An antibody Fv against a Campylobacter KH domain protein

A phenylalanine set between two glutamates on one face of a strand is the most distinctive residue of this site, a ring surrounded by charge. The target is a KH domain-containing protein from an unclassified Campylobacter, possibly just one domain of it. All structures and binding outcomes here are a computer model's predictions, not measurements.

Target sequence: MVKEFIFTYAKTIAANPERLEIFVEEKENNLIDIVIMATKIDAGRLIGKSGKIITAIKTIAVNHKNTQKLNYKITVKTFDE

Starting Fv: VH: QVQLQESGPGLVAPSQSLSITCTVSGFEDSAPLENWVRQPPGKGLEWLGMIANPRFTAYNSALKSRLSISKDNSKSQVFLKMNSLHTDDTARYYCARSLKNAIAYWGQGTTLTVSS VL: DIVLTQSPASLSASVGETVTITCRASGNILFNTAWYQQKQGKSPQLLVYYADTLADGVPSRFSGSGSGTQYSLKINSLQPDDFGSYYCQHNLSIPMTFGGGTKLEIK

Backbone model:
């Protein structure tokens, strides 16, 4: 649910939604590591001015209907190196 | 359009290393997430790993200690290295490109036989 | 790792029939399912991604469906060119995994 929720929200923001890749990794200590891979342009859009967009994404992910107390780390990375 | 072509050694002895090169042409989109997938004779598909850039790689959990994937964008090439080969590593090896979290483009594959 | 169990492992059907192949996941994969067709001696080809979206050029007689842990590929009005092997795949998390495959033979 969280990956689908983030993917849907990110797709409304991205200029190239078909080039978004999202991966979920469950780590120790109830940590969920979510990586959003995007083009350089869309990485900037997903972060937003002063980080406002990525903060909204994190808030939505944390407030998702999950009865377990999980810690989320959400990172935006680019395909372009 | 994207085309992928694998080139490998064909036959390798056990305990040696495999190196396969994937040459990618039509590299005009900005989402170059490349995958390696193998298929033993008569068997199903097995995902080996992926690379977007030198700082973002991921591997099959069972094979992770033996695998290395790297990329040279100046040559439009992706590389698979596998150490300590077993006869069970005999398979057809594909390079492939993801789009929209699916593997949209596949090479023809190259066959590796591991035999003494 | 998420395990995908395909059924049936093999299937025989006649031209014109409708067949359904299923893929069951060991955990919720949130529509992150793709289906591939592999004809004998050829590379796999993408048919469906995100559970129900047809890839470009795929005939409309193919359809995907499902949610949660249960996904299906349906082939309406089976054609001679449809025989081969079919694989489901998840891409929710690392590692990505494939189902064991379904071999479709046409009578």
């Amino acid at each position: 649910m969280v990956k689908e929720f983030i993917f849907t929200y990110a797709k409304t923001i991205a200029a190239n939604p078909e080039r978004l890749e999202i991966f979920v990794e469950e780590k120790e200590n109830n940590l969920i590591d979510i990586v959003i891979m995007a083009t350089k342009i869309d990485a900037g859009r997903l972060i937003g001015k002063s980080g406002k967009i990525i903060t909204a994404i994190k808030t939505i992910a944390v407030n998702h209907k999950n009865t377990q107390k999980l810690n989320y780390k959400i990172t935006v990375k680019t395909f372009d190196e | 359009q994207v085309q992928l072509q694998e080139s490998g050694p064909g036959l390798v002895a056990p305990s040696q290393s495999l190196s396969i090169t994937c040459t990618v042409s039509g590299f005009e989109d900005s989402a170059p997430l490349e995958n390696w997938v193998r298929q033993p004779p008569g068997k199903g598909l097995e995902w080996l790993g992926m690379i977007a850039n030198p700082r973002f790689t991921a591997y099959n959990s069972a094979l992770k200690s033996r695998l290395s994937i790297s990329k040279d964008n100046s040559k439009s090439q992706v590389f698979l290295k596998m150490n300590s080969l077993h006869t069970d590593d005999t398979a057809r090896y594909y390079c492939a490109r993801s789009l929209k979290n699916a593997i949209a483009y596949w090479g023809q594959g190259t066959t590796l036989t591991v035999s003494s | 790792d998420i395990v995908l169990t395909q059924s049936p492992a093999s299937l025989s059907a006649s031209v014109g029939e409708t067949v359904t192949i299923t893929c069951r996941a060991s955990g919720n994969i949130l529509f992150n399912t793709a289906w591939y067709q592999q004809k004998q001696g050829k590379s796999p080809q993408l048919l469906v991604y995100y559970a129900d979206t047809l890839a470009d050029g795929v005939p409309s007689r193919f359809s995907g469906s499902g949610s949660g842990t249960q996904y299906s590929l349906k082939i309406n009005s089976l054609q001679p060119d449809d025989f081969g092997s079919y694989y489901c795949q998840h891409n929710l998390s690392i590692p990505m995994t494939f189902g064991g495959g379904t071999k479709l033979e046409i009578k």

Antibody residues are marked HC (heavy chain) or LC (light chain), and unmarked residues are the target's. Numbering runs sequentially along each chain.

The first candidate, HC N53I with LC L92G, is a predicted loss against the starting design. It makes a CDR-H2 position hydrophobic and removes a CDR-L3 side chain. Neither this Fv nor the start can be placed reliably on the target, so contacts offer no explanation.

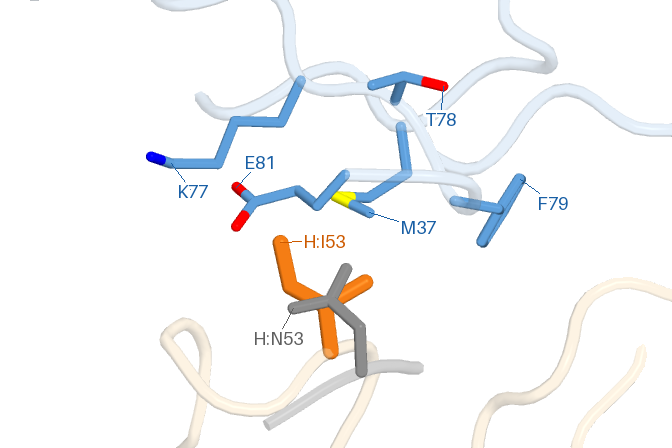
HC N53I near target M37, T78 and F79, with the old side chain gray, the new one orange and target residues blue. Throughout, dashed lines are the polar contacts of just the one model drawn; the description keeps to bonds found in a majority of the models.

HC L33M with LC L30N leaves predicted binding about unchanged. A pose does emerge, with HC M33 in CDR-H1 against target F23 and LC N30 in CDR-L1 against M1. Methionine is a reasonable partner for a ring, but the start remains the running best.

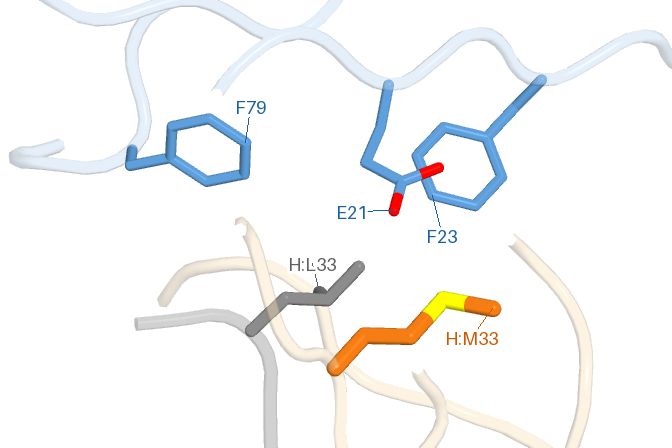
HC L33M beside target E21, F23 and F79.

HC L33M/N101V is less likely to bind, by the model. The same methionine now comes with valine in place of a CDR-H3 amide, and there is no dependable pose to interpret.

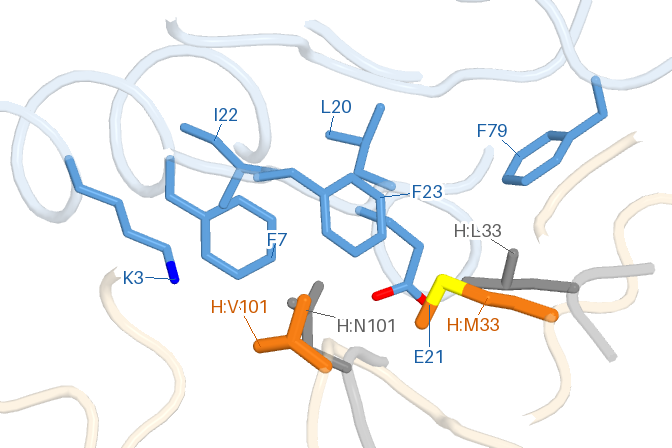
HC L33M/N101V with target F7, E21, I22 and F23.

HC S30D/N53K gives a predicted loss. It adds a negative charge to CDR-H1 and a positive one to CDR-H2, but where they would meet the target is unresolved.

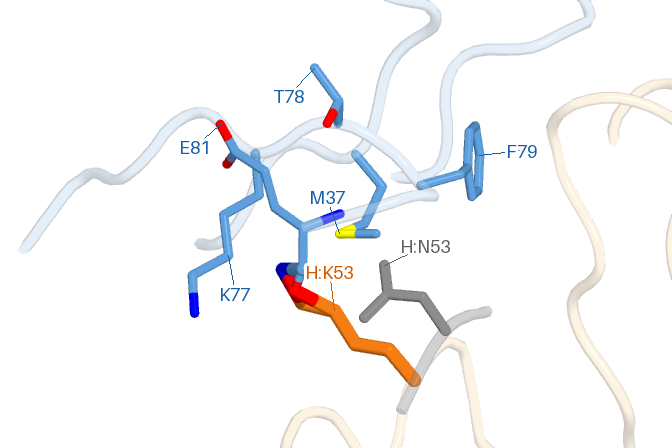
HC N53K near target K77, F79 and E81.

HC F56M with LC L30F/N91R/M96L also comes out as a predicted loss. CDR-H2 gives up a ring, CDR-L1 acquires one and CDR-L3 takes on a charge. With the placement still uncertain, no single mutation can be blamed.

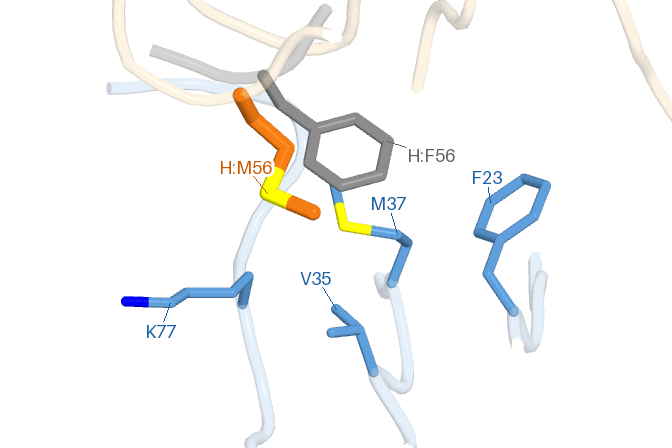
HC F56M among target F23, V35, M37 and K77.

With HC A52Y and LC I94A, the model finds binding less likely. CDR-H2 grows bulkier and CDR-L3 is trimmed, without the Fv settling into a clear orientation.

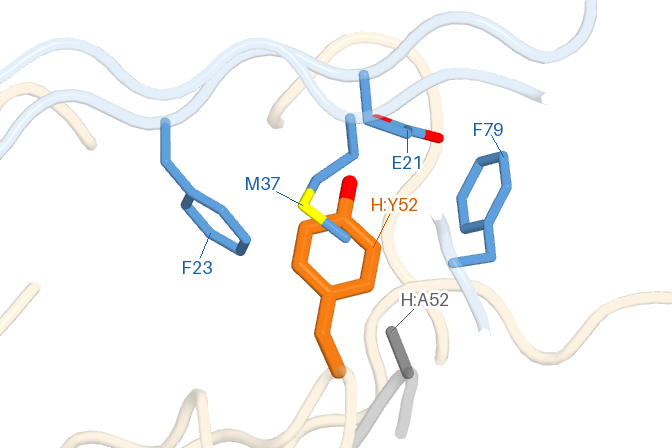
HC A52Y near target F23, M37 and F79.

HC D29P/N53V is another predicted loss. Proline constrains the CDR-H1 backbone and valine replaces the CDR-H2 amide, but no trustworthy pose shows the consequences. The start is still the running best.

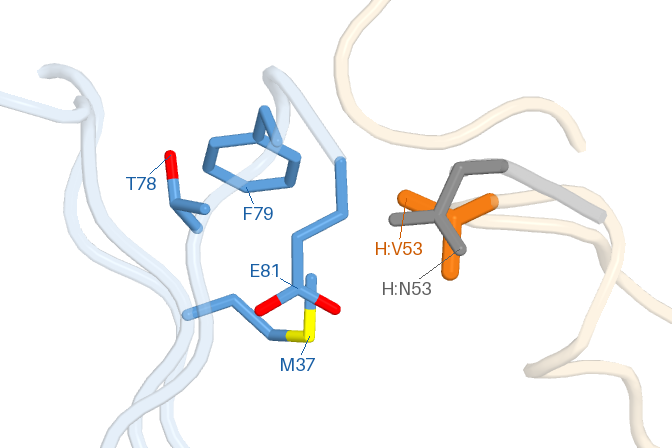
HC N53V beside target M37, T78 and F79.

HC A58R/N101Q brings a large predicted gain and becomes the running best. The Fv now has a defined pose. In CDR-H2, HC R58 lies against target E25 and forms a salt bridge that alanine could not. In CDR-H3, HC Q101 rests on the helix residue F7, perhaps because glutamine reaches one methylene farther than asparagine. Either mutation, or both, may be responsible.

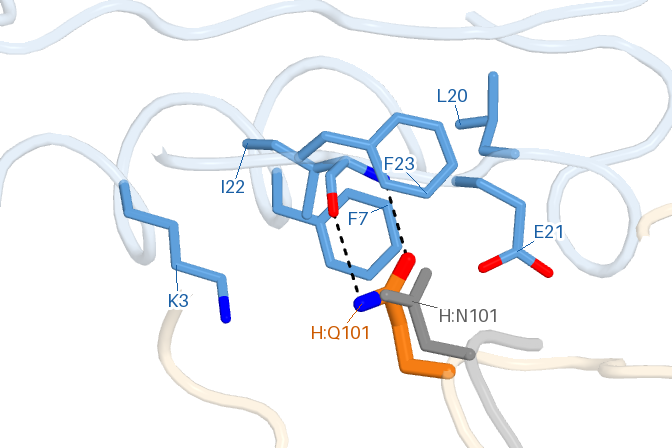
HC N101Q with target K3, F7, E21 and I22.

Built on that design, HC P32L with LC L92Y is more likely to bind, by the model. HC P32 only grazes target F79, whereas the leucine leans on R19. LC Y92 keeps the old leucine's backbone hydrogen bond to K3 and adds packing against it. Arginine and lysine both have long aliphatic stems, and covering them may be the benefit. Elsewhere, HC D29 gains a salt bridge to R19 while HC K100 loses its bridge to E18. Both mutations are carried forward.

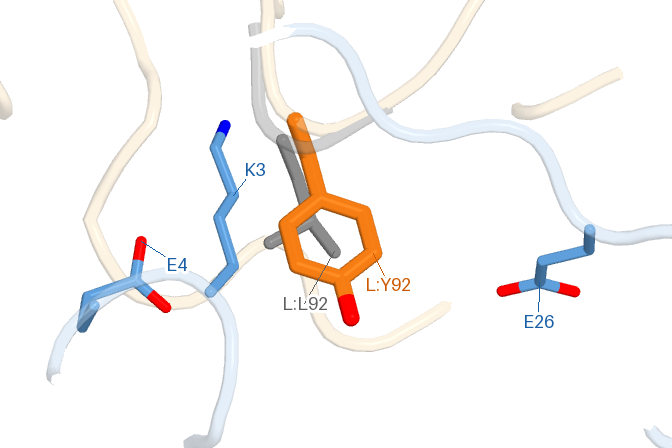
LC L92Y beside target K3, E4 and E26.

HC F56K with LC N91Y produces a large predicted loss. HC F56 sits on a strand surface formed by target F23, V35, M37 and K77. Lysine loses F23 and merely brushes the rest, and a positive charge probably suits neither the hydrophobic patch nor neighboring K77. LC Y91 retains the backbone hydrogen bond to K3, which points to the lost ring as the likelier cause, though it is not isolated. LC L30 picks up M1, but HC L32 leaves R19, LC I94 leaves F23 and the HC R55 salt bridge to E81 breaks.

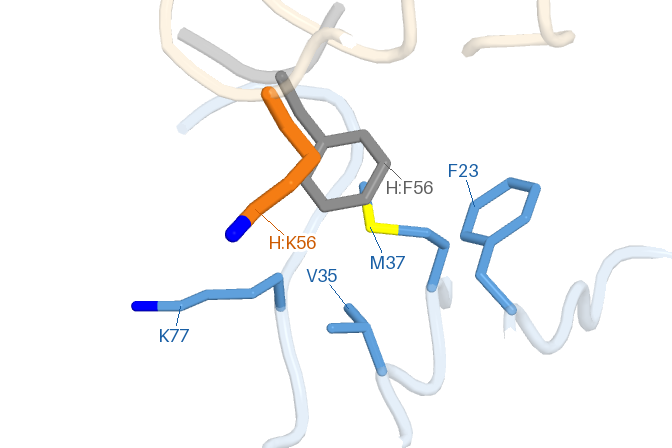
HC F56K among target F23, V35, M37 and K77.

HC A31G/L32Y/N53L/K100H yields a predicted gain and takes over as the running best. HC G31 gives up alanine's packing on target F79, but its backbone now bonds to D80 as well as R19. HC Y32 stays on R19. HC N53 bonds to the T78 backbone and touches F79 and E81, whereas HC L53 lies on M37 and F79, a plausible hydrophobic match. HC H100 keeps contact with E18 and adds a main-chain hydrogen bond to it.

Around them, HC S30 gains a hydrogen bond to R19, HC L33 reaches F79 and LC Y50 meets F7. The salt bridges from HC D29 and HC R55 go, as does the contact of LC I94 with F23. Credit belongs to the whole set. Isoleucine and valine at HC 53 appear in earlier predicted losses, alongside other mutations, so hydrophobicity there is no guarantee.

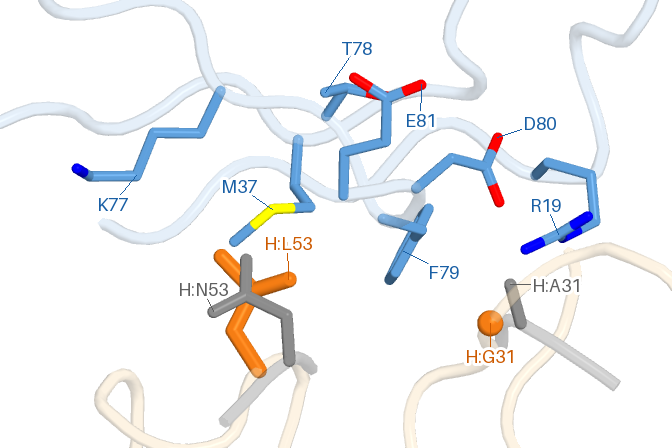
HC A31G/N53L with target R19, M37, F79 and D80.

LC N91S/S93I makes essentially no difference to predicted binding and is not kept. LC S91 preserves the bond to target K3, as one might expect of a backbone contact. LC I93 touches E26 in addition to serine's partner V24, while HC Q101 loses its hydrogen bond to the I22 backbone. These changes may simply cancel.

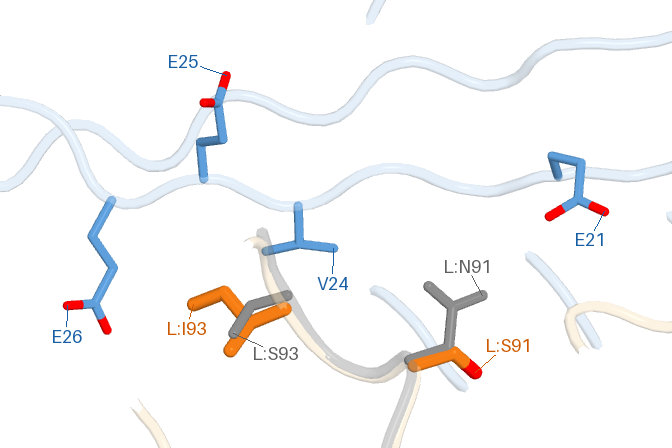
LC N91S/S93I near target V24, E25 and E26.

HC S98R with LC N32P makes binding less likely, by the model. HC S98 in CDR-H3 hardly reaches target E21, and arginine packs against it with a salt bridge. In CDR-L1, however, proline loses the hydrogen bond that LC N32 makes to K3. Contacts also shift around D80 and LC F31 meets E4, while HC S30 releases R19 and HC A52 leaves F79. The new charge pair apparently does not repay what is lost.

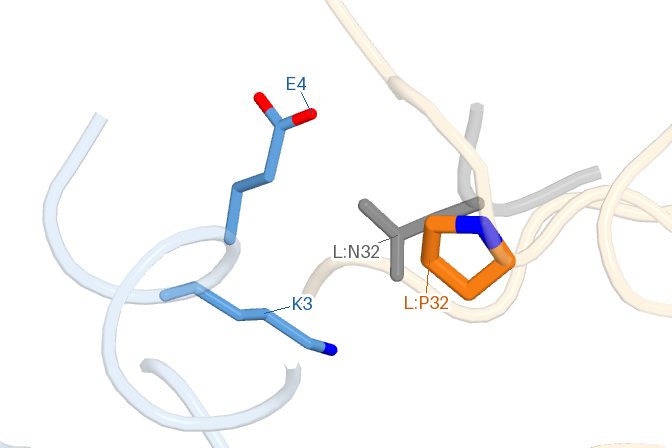
LC N32P beside target K3 and E4.

For HC L99Q/H100N the result is a predicted loss. Both CDR-H3 positions still lie against target E18, and the main-chain bond from HC 100 survives. HC L33 slips off F79, but otherwise the contacts do little to explain the outcome.

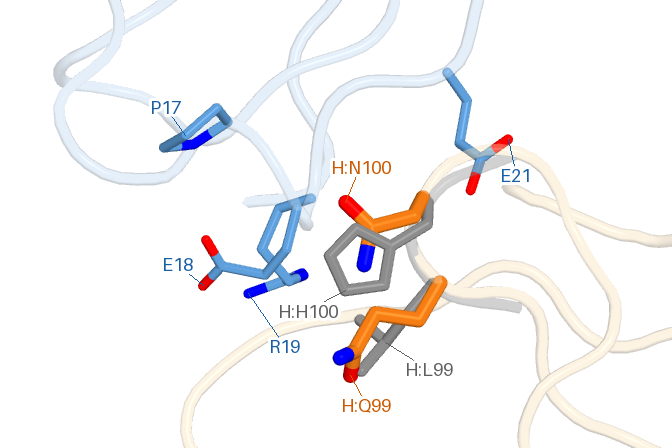
HC L99Q/H100N near target P17, E18 and R19.

HC S30Y/Y32E is less likely to bind than the running best, by the model. HC S30 hydrogen-bonds to target R19 and D80, while tyrosine there finds no lasting partner. HC E32 replaces ring packing on R19 with a salt bridge, and HC D29 also packs and pairs with that arginine. Meanwhile HC G31 loses D80 and HC L33 loses F79. A close fit of CDR-H1 seems to matter more here than added charge pairing.

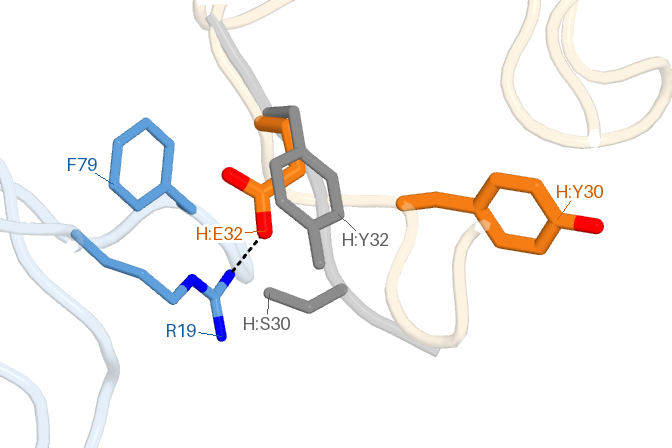
HC S30Y/Y32E with target R19 and F79, the old binder superimposed on the new pose.

The best design overall carries HC A31G/P32Y/N53L/A58R/K100H/N101Q and LC L92Y. It is a large predicted gain over the start, with a confidently modelled interface.

Final Fv: VH: QVQLQESGPGLVAPSQSLSITCTVSGFEDSGYLENWVRQPPGKGLEWLGMIALPRFTRYNSALKSRLSISKDNSKSQVFLKMNSLHTDDTARYYCARSLHQAIAYWGQGTTLTVSS VL: DIVLTQSPASLSASVGETVTITCRASGNILFNTAWYQQKQGKSPQLLVYYADTLADGVPSRFSGSGSGTQYSLKINSLQPDDFGSYYCQHNYSIPMTFGGGTKLEIK

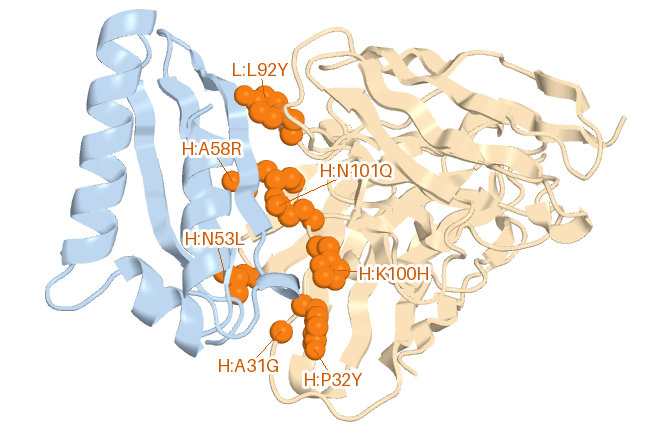
The whole final complex, with the target pale blue, the binder pale orange and side chains that differ from the start as orange spheres.

The predictions favor a hydrophobic center over target F23, V35, M37 and F79, supplied by the ring of HC F56 together with HC L33, HC M50, HC A52 and HC L53. At its edges they favor arginine at HC 58 to pair with E25, and glutamine at HC 101 to reach F7 and the I22 backbone. The basic residues R19 and K3 take tyrosine packing, from HC 32 and LC 92 respectively, with hydrogen bonds from small polar side chains at HC 30 and LC 32. Backbone bonds complete the rim, from HC G31 to R19 and D80, HC H100 to E18, and CDR-L3 to K3 and V24.

Because every candidate combines mutations, the preference at any one position is an inference. On that basis, the predictions argue against a positive charge at HC 56, bulk at HC 30, proline at LC 32 and amides at both HC 99 and HC 100, and against adding salt bridges at the cost of existing packing and hydrogen bonds.